Client: The target is the phosphoenolpyruvate-dependent PTS family enzyme IIA component from Klebsiella pneumoniae.

Target sequence: MIDNITLDNLHIGCKASNKAEVIAMIGAEFKAKGYVNQECVHFLLEREHQVSTFLGNGITLPHLPKSATDIILKTGIEIYQFPDGVIWDRSNVMFIAIGVIAKEKEHIDVLKEIASILAMS

Starting nanobody, numbered sequentially: QVQLVESGGGLVQAGGSLRLSCAASGITDSDYLGGWYRQAPGKERELVAGIDDDGSSTYYADSVKGRFTISRDNAKNTVYLQMNSLKPEDTAVYYCAADTENLFVPDYWGQGTQVTVSS

Consultant: Every structure and binding outcome here is a prediction from a modeled interface, not a measurement.

Client: Do T100V and N102S in CDR3 disrupt association with the target?

Consultant: No, predicted association is about the same. Binder position 100 keeps its backbone hydrogen bond to target K66, which needs no particular side chain. Binder N102 only grazes the target, and serine hydrogen-bonds to target R47 without evident gain. The parent sequence stays.

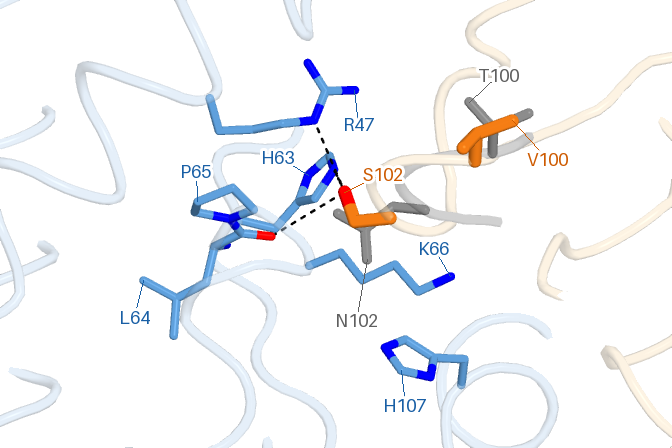
N102S and T100V near target R47, H63 and K66, with old side chains gray, new ones orange and target residues blue. Throughout, dashed lines are the polar contacts of just the one model drawn; the discussion ignores those that don't recur across predictions.

Client: Which way do D54S in CDR2, with N102F and F104L, shift affinity?

Consultant: Downward; affinity likely drops. In the parent sequence, D54 forms a salt bridge with target K105, and F104 sits against target L61, V100, V110, L111 and I114. The variant has no reliable pose, so the cause is unresolved.

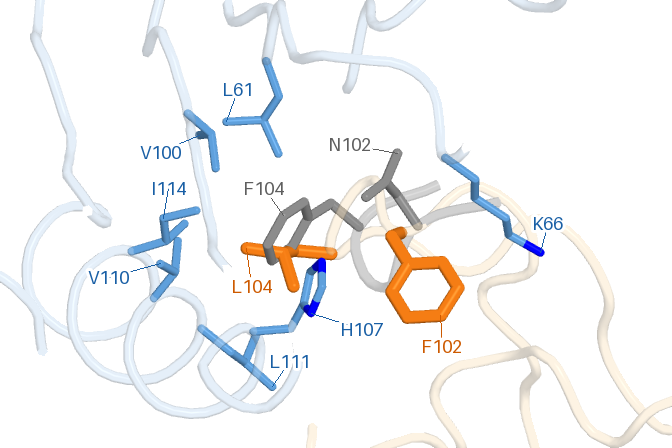
F104L and N102F with target L61, K66, L111 and I114.

Client: What is the verdict on D31E in CDR1, T58Y in CDR2 and F104T?

Consultant: Detrimental in the prediction, again with no dependable pose. Binder D31 normally pairs with target K66, while T58 hardly reaches the target. Small, polar threonine may cover the hydrophobic patch under F104 poorly, but the substitutions cannot be separated.

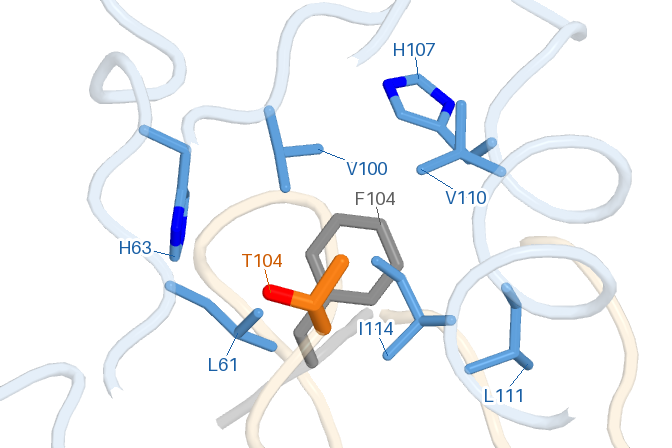
F104T with target L61, V100, L111 and I114.

Client: Does the variant with N102D and F104L outperform the parent sequence?

Consultant: Yes, it is predicted to, and becomes the parent sequence. Binder D102 rests against target H63, and L104 keeps the hydrophobic contact with target L61, L111 and I114. The pose shifts: binder T58 and E101 gain backbone hydrogen bonds to target K112 and H107, while D31 and T100 lose theirs to target K66. Neither substitution earns the credit alone, but leucine is evidently acceptable at 104.

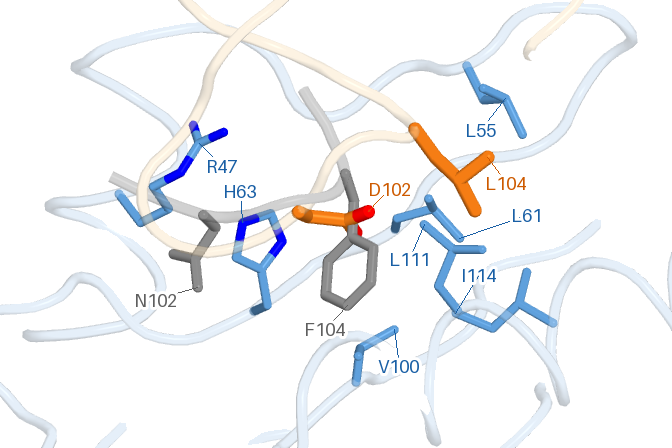
F104L and N102D with target L61, H63, L111 and I114.

Client: Do S57F in CDR2 and L104Q disrupt association?

Consultant: Yes, predicted association is severely disrupted, and no credible pose emerges. Phenylalanine may crowd target I108, where binder S57 fits, or glutamine may be too polar for the hydrophobic patch that L104 covers.

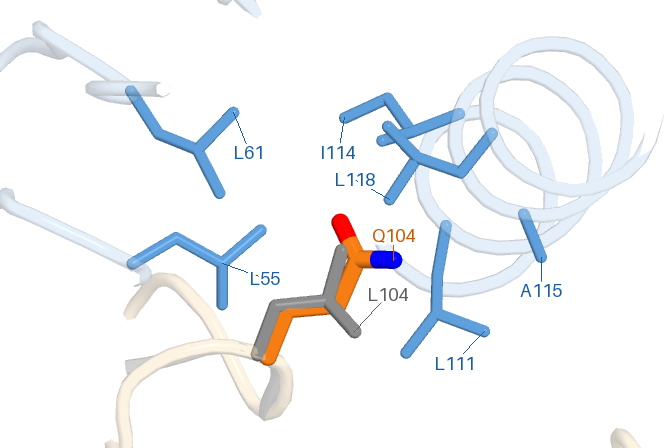
L104Q, overlaid on the earlier pose, with target L61, L111 and I114.

Client: In which direction does D107Q in CDR3 move affinity?

Consultant: Upward; affinity likely rises, and this becomes the parent sequence. Binder D107 only skims target R47 and V51. Glutamine lies against V51, and binder V105 gains a backbone hydrogen bond to R47. A longer, uncharged side chain plausibly suits the nonpolar valine better.

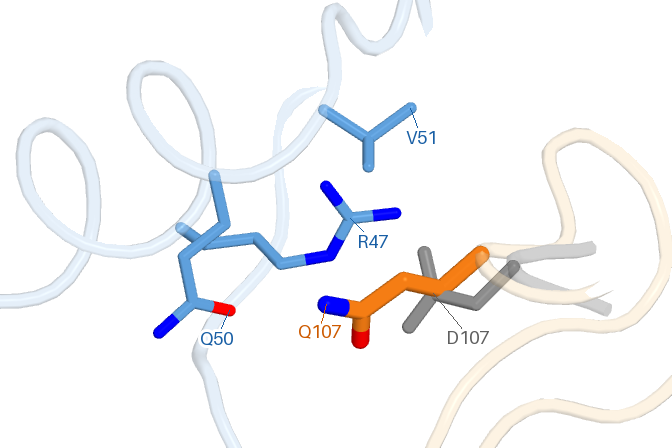
D107Q with target R47, Q50 and V51.

Client: Your verdict on D31L, E101R and L104I?

Consultant: Strongly detrimental, by prediction, with no trustworthy pose. Leucine cannot keep binder D31's salt bridge to target K66, arginine puts positive charge near that same lysine, and isoleucine reshapes a hydrophobic contact. Any of these could contribute.

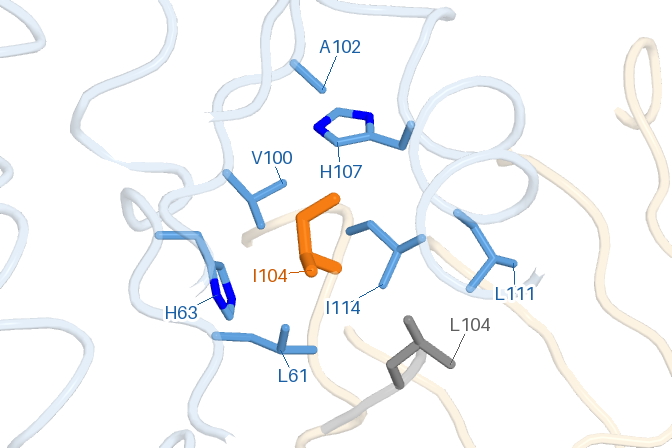
L104I, overlaid on the earlier pose, with target L61, L111 and I114.

Client: Does E101V alone outperform the parent sequence?

Consultant: No, they are predicted to perform alike, so the parent sequence stays. Binder E101 lies against target P65, K66 and H107. Valine keeps these contacts, adds target H63 and makes a backbone hydrogen bond to H107. The negative charge appears dispensable here.

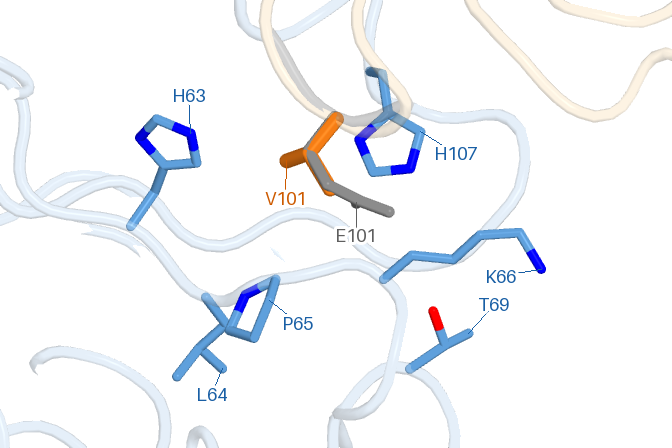
E101V with target H63, P65, K66 and H107.

Client: Do D29T in CDR1 and T100R disrupt association?

Consultant: Yes, modeled association weakens. Binder position 29 loses its faint contact with target K66. R100 keeps touching K66, reaches target P65 and hydrogen-bonds to target T69. Elsewhere, however, binder D53 loses its salt bridge to target K105, and Y59 leaves target A115. Those losses may outweigh the local gains.

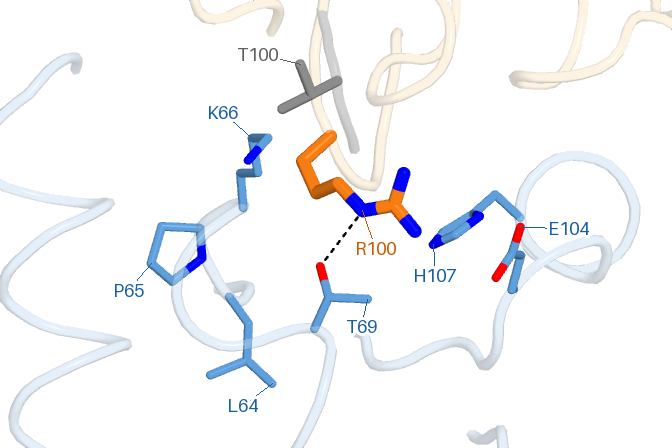
T100R with target P65, K66 and T69.

Client: Where do T100A and E101V together take affinity?

Consultant: In neither direction; affinity is likely unchanged. Binder A100 still leans on target K66, and V101 touches target H63 and H107, though not P65 or K66. Threonine's hydroxyl at 100 seems unnecessary. The parent sequence stands.

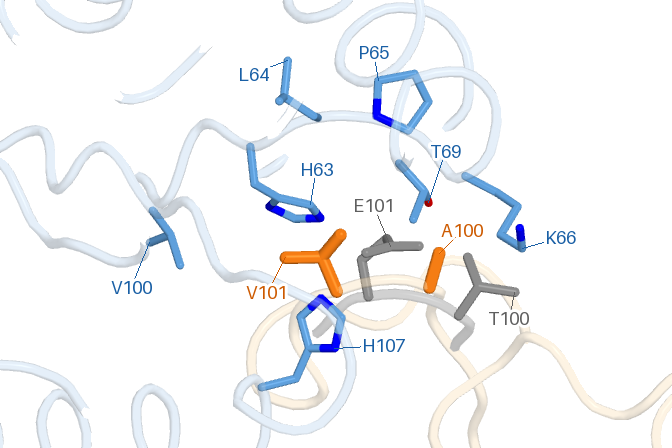
E101V and T100A with target H63, K66 and H107.

Client: And the verdict on Y59W in CDR2?

Consultant: Strongly detrimental in the model. Binder Y59 lies on target L111 and A115. Tryptophan keeps both and adds target K112, but neighboring binder T58 loses its backbone hydrogen bond to K112. The larger ring may displace the backbone, although the contacts hardly explain so large a drop.

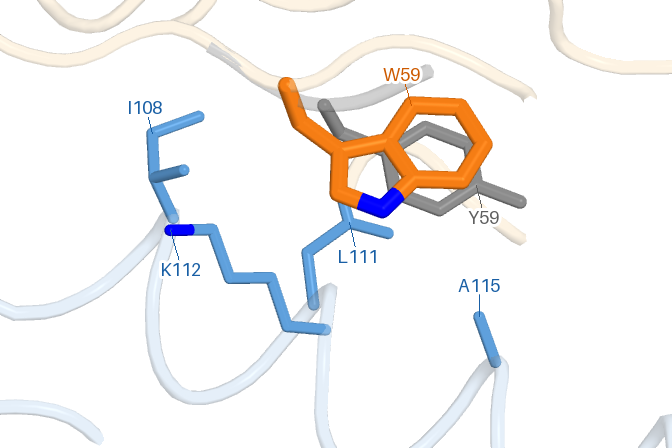
Y59W with target L111, K112 and A115.

Client: Does combining S30D and D31S in CDR1 with E101V outperform the parent sequence?

Consultant: Yes, it is predicted to, and all three carry forward. Binder position 30 has no stable target contact before or after. S31 replaces the salt bridge to target K66 with a hydrogen bond, and V101 sits against target H63, P65, K66 and H107. Since E101V alone is neutral, the CDR1 pair probably matters, perhaps by rearranging the acidic groups near K66, which binder D29 now bridges.

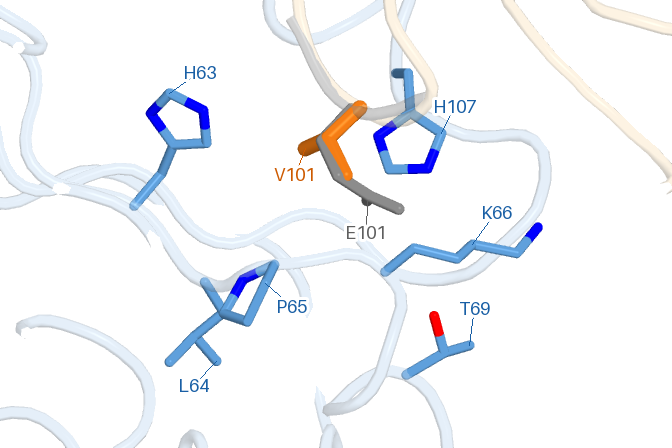
E101V with target H63, P65, K66 and H107.

Client: Do Y59K and D102E disrupt association?

Consultant: Yes, severely, according to the prediction, which finds no convincing pose. Lysine removes the ring lying on target L111, K112 and A115 and brings like charge toward K112. Glutamate lengthens the side chain against target H63. Either could be responsible.

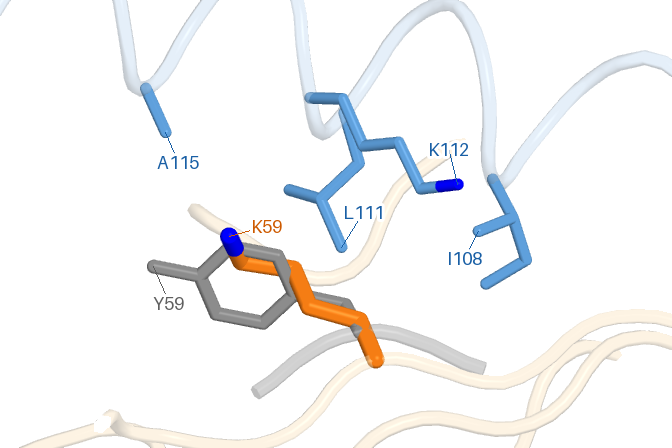
Y59K with target L111, K112 and A115.

Client: Which way do V101F and V105I in CDR3 push affinity?

Consultant: Downward; affinity likely drops sharply. Binder F101 loses contact with target H63 and the backbone hydrogen bond to target H107. I105 stays on target T53 and L55 but loses L61 and the backbone bond to R47. Binder D102 gains a hydrogen bond to H63, yet the added bulk seems to unseat the loop.

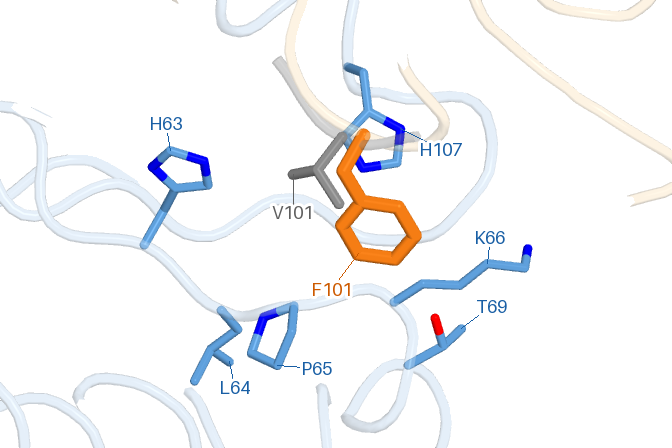
V101F with target H63, P65, K66 and H107.

Client: What is the verdict on D29T, D52E in CDR2 and L103I in CDR3?

Consultant: Strongly detrimental, as modeled. Binder D52 scarcely meets the target, whereas E52 contacts target K105, H107 and I108 and hydrogen-bonds to the latter two. But T29 gives up the salt bridge to target K66, I103 largely withdraws from target L111, and binder framework L47 loses L111 too. The new polar contacts apparently cannot repay those losses.

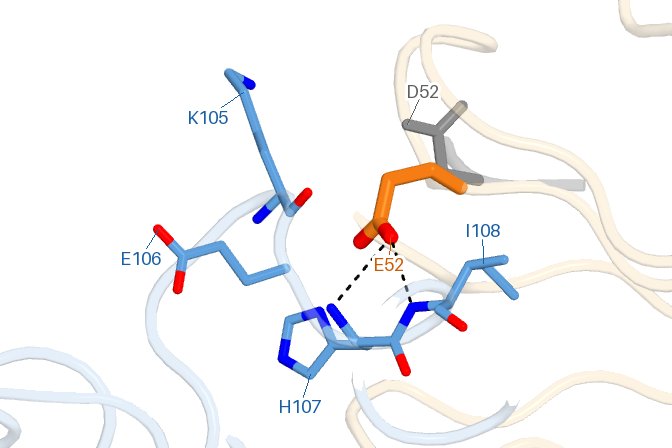
D52E with target K105, H107 and I108.

Client: Does the variant with Y59E and L103N outperform the parent sequence?

Consultant: No, it is predicted to underperform badly, with no settled pose. Binder Y59 and L103 both cover target L111, and charged or polar replacements probably serve that hydrophobic side chain poorly.

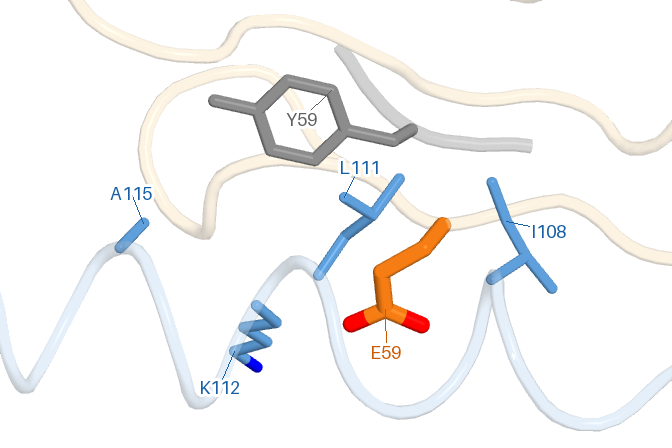
Y59E with target L111, K112 and A115.

Client: Does V101T disrupt association?

Consultant: No, predicted association is essentially unaffected. Threonine resembles valine in shape, keeps the contacts with target P65, K66 and H107 and the backbone bond to H107, and hydrogen-bonds to target H63. That extra bond brings no clear benefit, so valine stays.

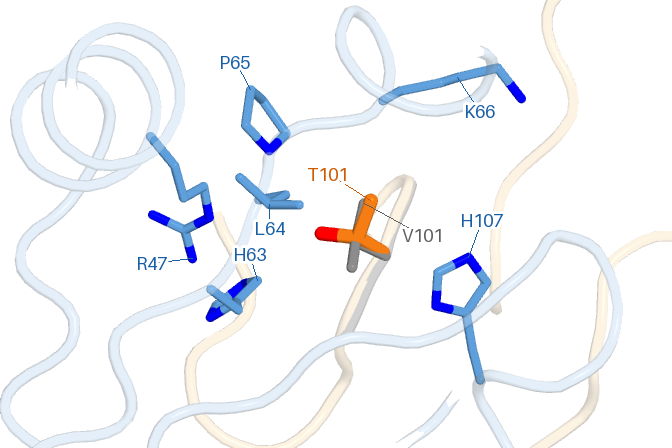
V101T with target H63, P65, K66 and H107.

Client: Which design comes out best overall?

Consultant: The one carrying S30D, D31S, E101V, N102D, F104L and D107Q, with a confidently modeled interface and far better predicted binding than the start.

Final sequence: QVQLVESGGGLVQAGGSLRLSCAASGITDDSYLGGWYRQAPGKERELVAGIDDDGSSTYYADSVKGRFTISRDNAKNTVYLQMNSLKPEDTAVYYCAADTVDLLVPQYWGQGTQVTVSS

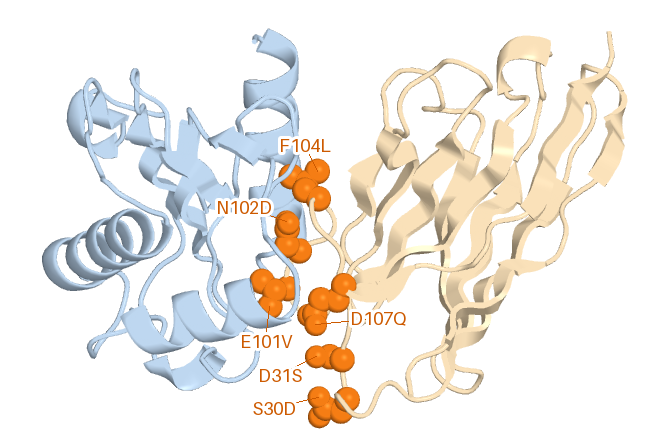
The final complex, with the target pale blue, the binder pale orange and side chains that differ from the start as orange spheres.

Client: What does this target want from a binder?

Consultant: The predictions favor hydrophobic cover around target L111, supplied by binder L47, Y59, L103 and L104, with L104 also reaching target L61 and I114. Tyrosine suits 59, where even tryptophan fares badly. In CDR3, they favor compact valine at 105, aspartate at 102 against target H63 and glutamine at 107 against target V51. Binder position 101 accepts valine, threonine or glutamate.

Around this core, they favor acidic and polar partners for the target's lysines: binder D53 and D54 for K105, and D29 and S31 for K66. The backbone hydrogen bonds from binder T58, V101 and V105 to target K112, H107 and R47 look worth preserving.

They argue against polar residues on the hydrophobic patch, extra bulk at binder 101 and 105, and arginine near target K66, though those warnings come from combined substitutions. A new contact is no promise of better predicted binding, especially when it costs an established one.